# Designing a minibinder for a Nostoc Fe2OG dioxygenase

The target was the Fe2OG dioxygenase domain-containing protein of Nostoc sphaeroides.

Target sequence: MELGFVKKRIEKFVDIKFNSVLANLYRDGSDSNGWHSDNEKELGENPIIASLSLGASRKFKLRNNRNGENIDLILENGSLLIMAGSTQTYWKHTVPKTRQNVSPRINLTYRVVNNLNP

Starting binder: LAALARRPDVEPILNRDDGEVFYLPKALPVSIRRLAERSEAEIRRFFADQGVPYQSLRDPGERIPLRRIPQ

In silico complex, binder last:
Amino acid sequence: MELGFVKKRIEKFVDIKFNSVLANLYRDGSDSNGWHSDNEKELGENPIIASLSLGASRKFKLRNNRNGENIDLILENGSLLIMAGSTQTYWKHTVPKTRQNVSPRINLTYRVVNNLNP
Amino acid sequence: LAALARRPDVEPILNRDDGEVFYLPKALPVSIRRLAERSEAEIRRFFADQGVPYQSLRDPGERIPLRRIPQ
Repeated sequence: MELGFVKKRIEKFVDIKFNSVLANLYRDGSDSNGWHSDNEKELGENPIIASLSLGASRKFKLRNNRNGENIDLILENGSLLIMAGSTQTYWKHTVPKTRQNVSPRINLTYRVVNNLNP
Repeated sequence: LAALARRPDVEPILNRDDGEVFYLPKALPVSIRRLAERSEAEIRRFFADQGVPYQSLRDPGERIPLRRIPQ
């Protein structure tokens, strides 16, 4: 089973081609990803970001930078989260720690990285 | 992405001028979802064999670098 098939399937959902992928391992509940936005200049304005989850479910939270509005999700095995539009401008996101016993989770983050040095 | 928002297998989480977020709970075939039933070492090896870069989250504050990968 090749990840090339997975990538092409994701690209069909969003009708773009990704040129970057990063795998992260959450070994247990103590592994986390702090509040941040994917707003590096190399991603350009309004990046499309695809996050594929494998393994244990984990909570994912969005928080609005202006008014503190919160949105909570559970990212399940085999699920895809698409962040697009101005999300990285106006929202931060996190995968918080948990004291619950959870099995490992792998996240694949697909992005389009642009050349910012013409 | 307008077409994505109309799909019955898509949950629109945000569809506003301050953000667009869509959730697809069953995005992958069953065979790929079963990869998660394997050991951590087997999963790591699977991604390493495909040339997918890995970053540790064990070290708090570690930044996820942006990198291009071969297509």

All structures and outcomes below were computed, and none was measured by experiment.

## 1. P70V

The binder's P70, in a loop, had no stable contact with the target. In silico, the P70V variant's affinity improved over the starting design, and it became the incumbent. Valine lay against target V113, and a backbone hydrogen bond to target N19 shifted from binder I69 to Q71. The added hydrophobic contact probably helped, and removing proline may have let the loop settle differently.

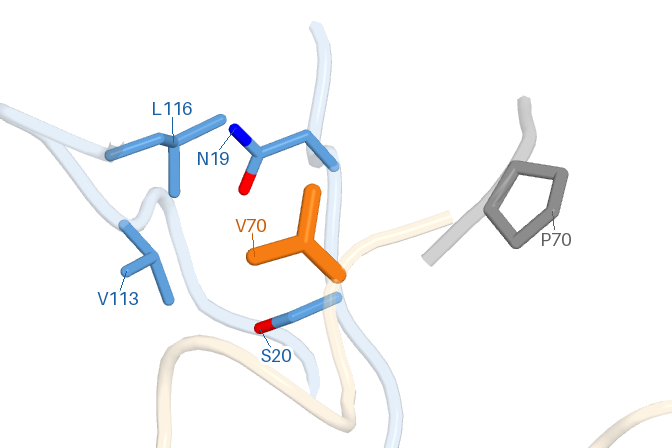
P70V near target N19, S20, V113 and L116, with the old side chain gray, the new one orange and target residues blue. Here and below, any dashes link polar atoms that lie close in one sampled model; the text follows the consensus of the predictions, so the two can differ.

## 2. F47N

F47, in the binder's third helix, rested on target L3, A23, I106 and L108. The variant's predicted grip loosened, and the incumbent stayed. Asparagine held none of these contacts, presumably being too small and polar for this hydrophobic patch.

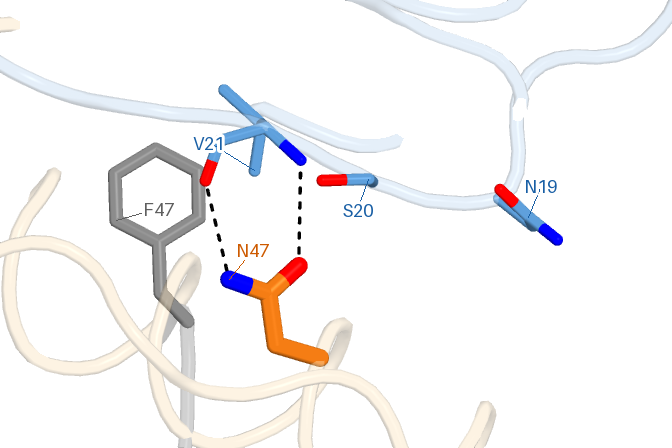
F47N, with target N19, S20 and V21.

## 3. E62R

Binder loop residue E62 had no lasting partner on the target. Predicted binding was essentially unaffected by E62R, which was not kept. Arginine found no partner either, which likely explained why reversing the charge mattered so little.

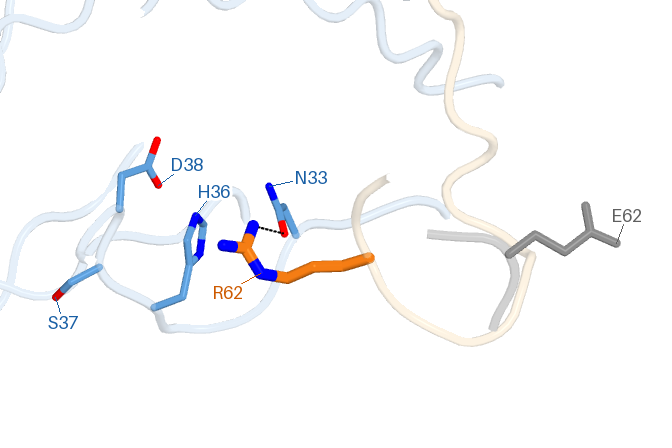
E62R, with target N33, H36, S37 and D38.

## 4. K26I and L57M

Both binder positions lay in loops: K26 only grazed target G78, while L57 touched target N24, Y26 and D31. The variant showed improved predicted binding and became the incumbent, carrying both substitutions forward.

I26 nestled against target R9, F13 and L80 and made a backbone hydrogen bond to G78, taking over the L80 and G78 contacts from binder A27. M57 reached target N24, L25, Y26 and N33, with backbone hydrogen bonds to L25 and S32. Isoleucine plausibly suited a largely nonpolar surface, and flexible methionine may have let its loop lie closer, but their contributions could not be separated.

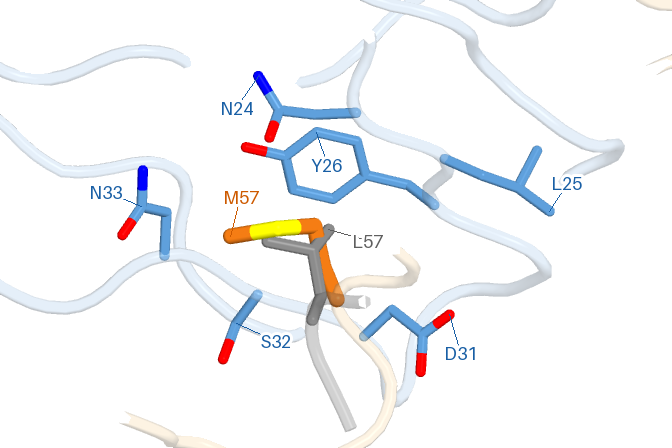
L57M, with target N24, L25, Y26, D31, S32 and N33.

## 5. E20D and F47Y

E20, in the binder's second strand, touched target A84 and G85 and hydrogen-bonded through its backbone to A84 and T87. F47 covered the target's L3, A23, I106 and L108. Computed binding after these substitutions was worse than the incumbent's, and both were dropped.

The shorter D20 lost only the G85 contact, and Y47 kept all of phenylalanine's partners. Burying a hydroxyl in a hydrophobic patch may have been costly, though either substitution could have been responsible.

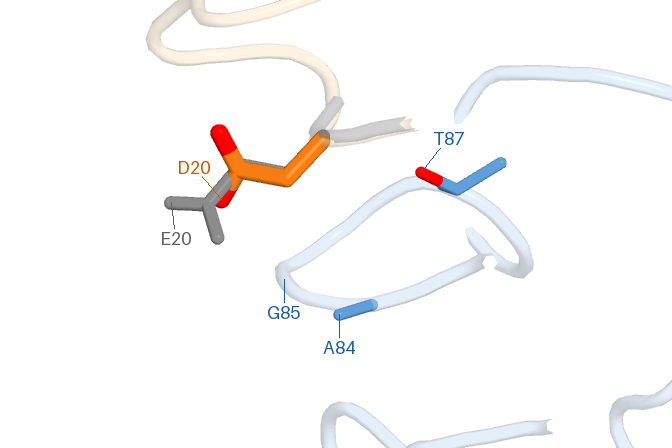
E20D, with target A84, G85 and T87.

## 6. L24I and S56D

L24, in the binder's second strand, touched target F13 and L80 and paired with the L80 backbone. S56, in the third strand, brushed target L25, R27 and D31. The mutant was expected to bind much as the incumbent did, and was set aside. I24 preserved leucine's contacts, as an isomer often can, while D56 met target R27 without forming a salt bridge.

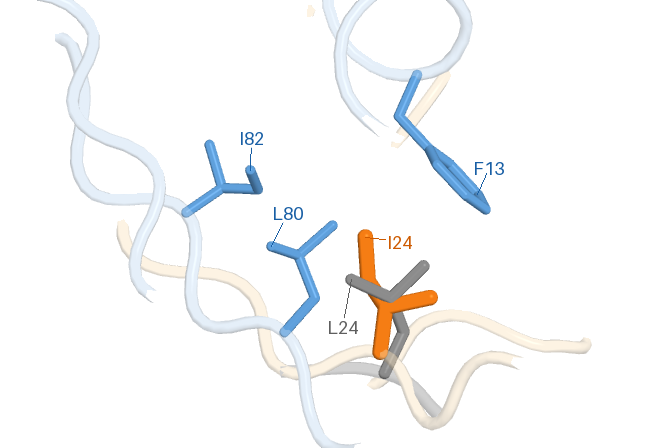
L24I, with target F13, L80 and I82.

## 7. I43Q and Q71Y

The binder's I43, in the third helix, leaned on target I106, and its last residue, Q71, shared a backbone hydrogen bond with target N19. In silico, affinity was on par with the incumbent's, so neither substitution was retained. Q43 still reached I106, while Y71 traded the N19 bond for contact with target K7, perhaps an even exchange.

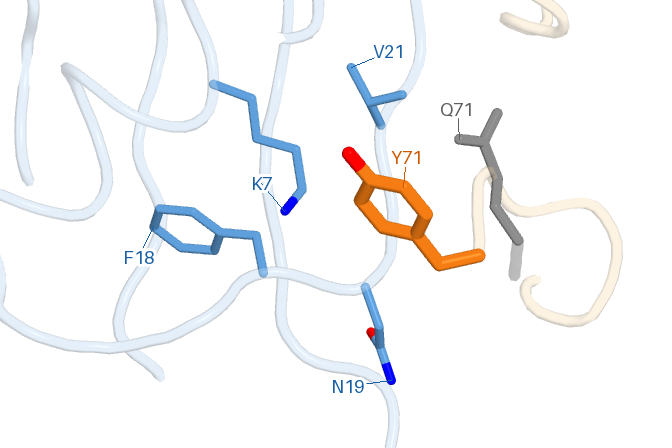
Q71Y, with target K7, F18, N19 and V21.

## 8. R33L and R58Q

R33, in the binder's second helix, made a backbone hydrogen bond to target N77. Loop residue R58 made one to target D31 and lay against target R27, despite their like charges. The predicted grip loosened drastically, and the variant was discarded. It could not be placed reliably on the target, so no new contacts could be read. The earlier contacts did not explain so large a loss or show which substitution caused it.

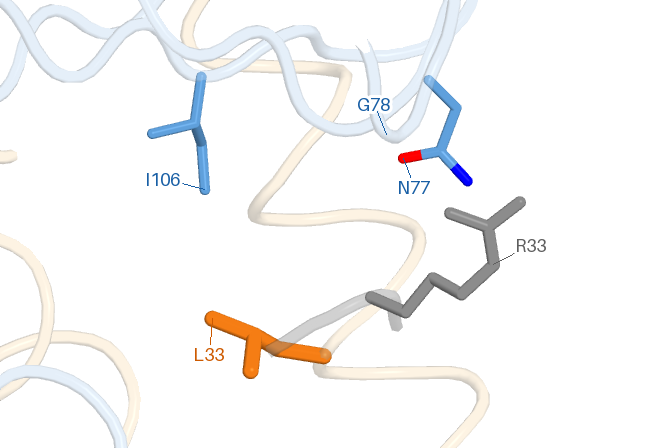
R33L laid onto the earlier pose, with target N77, G78 and I106.

## 9. S31A and A36F

In the binder's second helix, S31 hydrogen-bonded to target E2 and A36 touched target I106. Modelled binding was little affected, and the incumbent remained. A31 touched E2 without the bond, while F36 spread across target L54, G55, P104, R105 and I106. Binder I32 and L35 lost their contacts with target V6 and I106, respectively, so gains and losses may have cancelled.

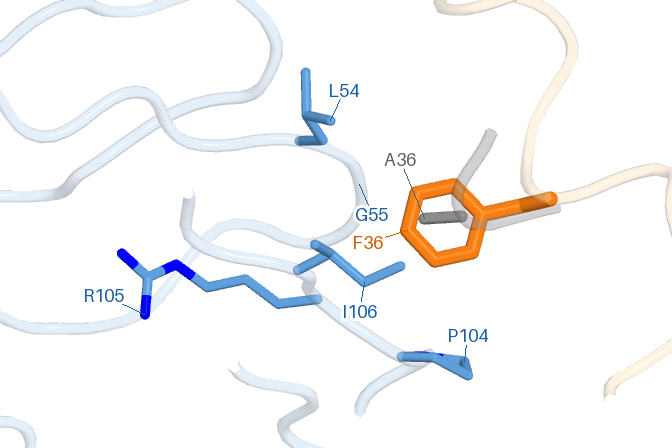
A36F, with target L54, G55, P104, R105 and I106.

## 10. S31N

This substitution again replaced the binder serine bonded to target E2. The variant showed about the same predicted binding as the incumbent and was not adopted. Asparagine made no persistent contact, and binder I32 also left E2. Together with the previous variant, this suggested that the hydrogen bond contributed little.

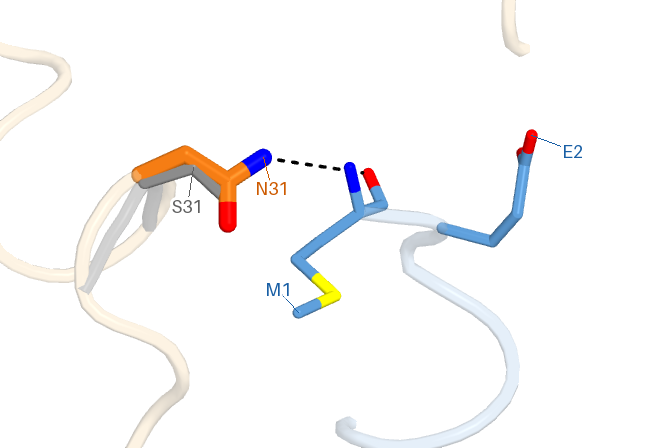
S31N, with target M1 and E2.

## 11. F46D and R58Y

F46, in the binder's third helix, lay on target L3, while binder R58 touched target R27 and bonded through its backbone to D31. Predicted binding after these substitutions was worse than the incumbent's, and both were rejected.

D46 lost L3, a hydrophobic partner ill suited to a carboxylate. Y58 touched R27 and D31 but lacked the hydrogen bond. Either loss could have mattered, and removing the like-charge pairing with R27 evidently did not compensate.

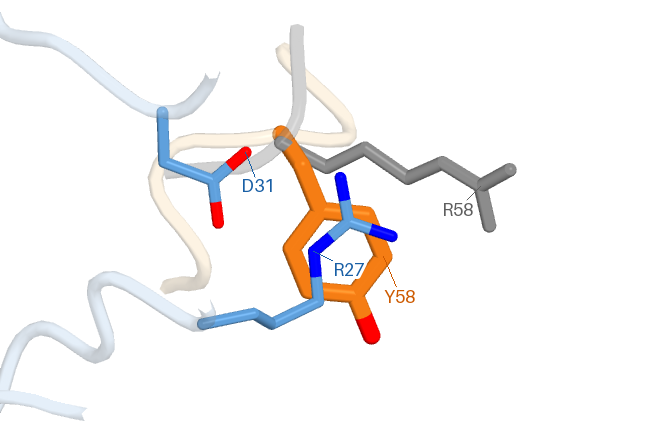
R58Y, with target R27 and D31.

## 12. Q50E

Q50, also in the binder's third helix, touched target M1 and L3. The mutant was expected to bind about as avidly as the incumbent, which stayed. Glutamate lost M1 but kept L3, probably because it offered the same short aliphatic stem as glutamine.

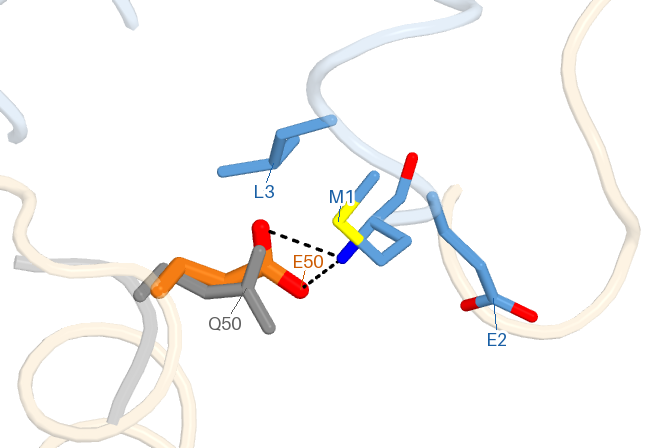
Q50E, with target M1, E2 and L3.

## 13. L66Q

Binder loop residue L66 sat against target E40, L43 and V113. In silico, the variant's affinity roughly matched the incumbent's, and leucine was retained. Glutamine instead touched and hydrogen-bonded to target R111, so a polar interaction apparently made up for the lost packing.

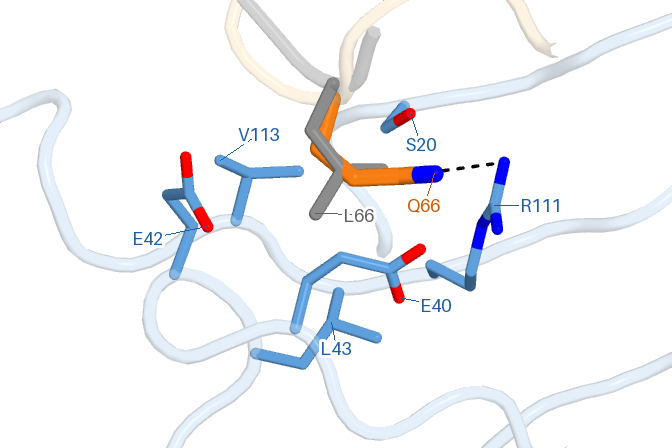
L66Q, with target S20, E40, E42, L43, R111 and V113.

## 14. V21I and R63Y

V21, in the binder's second strand, fitted among target L62, L81, M83 and T87, and loop residue R63 hydrogen-bonded to target H36. The predicted grip neither tightened nor loosened appreciably, and the incumbent stood. I21 kept valine's partners, suggesting room for a slightly larger branched side chain. Y63 lost H36 at no evident cost.

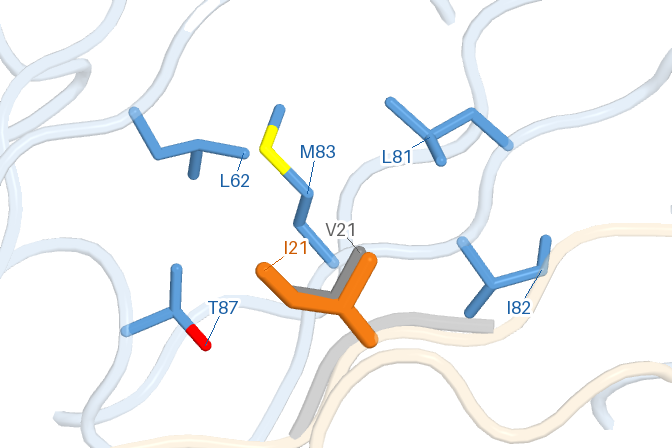
V21I, with target L62, L81, I82, M83 and T87.

## 15. Y54W

Y54, in the binder's third strand, covered target A23 and L25. Computed binding was largely unaffected by Y54W, which was not carried forward. Tryptophan covered the same residues, so either aromatic ring seemed sufficient.

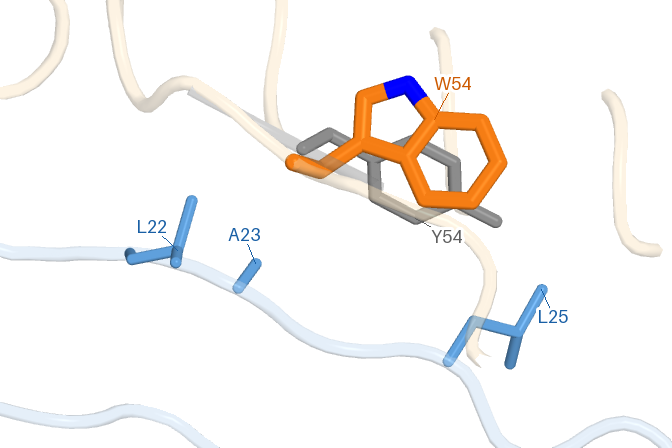
Y54W, with target L22, A23 and L25.

## 16. I64A

Binder loop residue I64 only skimmed target L22. The variant showed practically unchanged predicted binding and did not displace the incumbent. Even alanine touched L22, implying that isoleucine's bulk had added little.

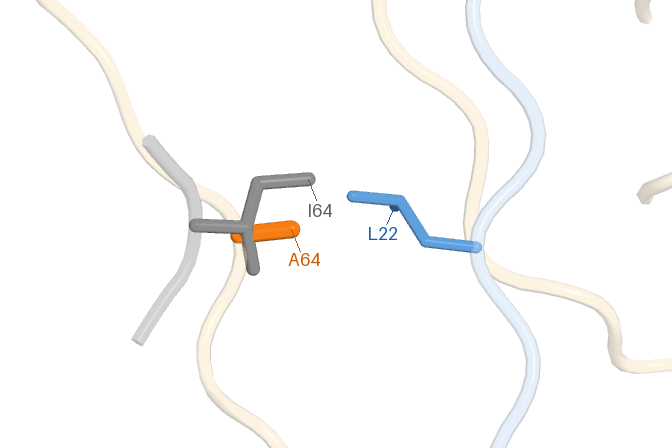
I64A, with target L22.

## 17. L1S and R63W

The binder's first residue, L1, touched target V14 and A84, and its R63 bonded to target H36. Modelled binding after these substitutions was on par with the incumbent's, and neither was kept. Both new residues lacked stable contacts, suggesting that the original interactions were dispensable.

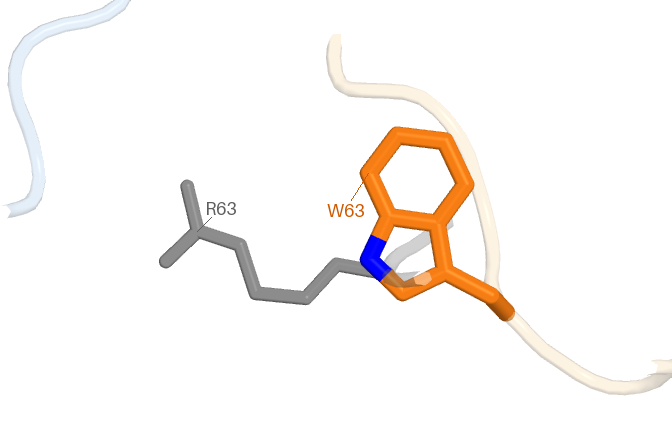
R63W, with no target residue close enough to be drawn.

## What the target wants from a binder

The best design was variant 4, which combined P70V, K26I and L57M and was predicted to bind far better than the starting design.

Final binder: LAALARRPDVEPILNRDDGEVFYLPIALPVSIRRLAERSEAEIRRFFADQGVPYQSMRDPGERIPLRRIVQ

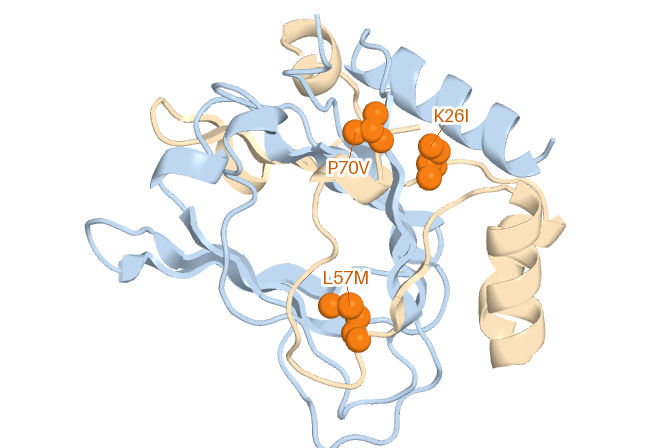
The final complex, with the target pale blue, the binder pale orange and the changed side chains as orange spheres.

The modelled interface rested on backbone pairing along two target strands: binder E20, F22 and L24 with target A84, I82 and L80, and binder P53, Q55 and M57 with target A23 and L25. On this frame, the predictions favored phenylalanine at binder position 47 over the target's L3, A23, I106 and L108 patch, and valine at 70 against target V113. As a pair, they also favored isoleucine at 26 beside target F13 and L80, and methionine at 57 along target N24 to Y26. Binder positions 21 and 24 accepted similar branched hydrophobic residues, and 54 accepted either tyrosine or tryptophan.

The predictions argued against a small polar residue at binder position 47. They also favored keeping E20, R33, F46 and R58, although these were changed only in paired substitutions, with R33L plus R58Q the most damaging. Binder positions 1, 31, 50, 62, 63, 64 and 66 tolerated the replacements tried, and neither added bulk at 36 or 54 nor a new hydrogen bond at 66 brought a clear predicted gain.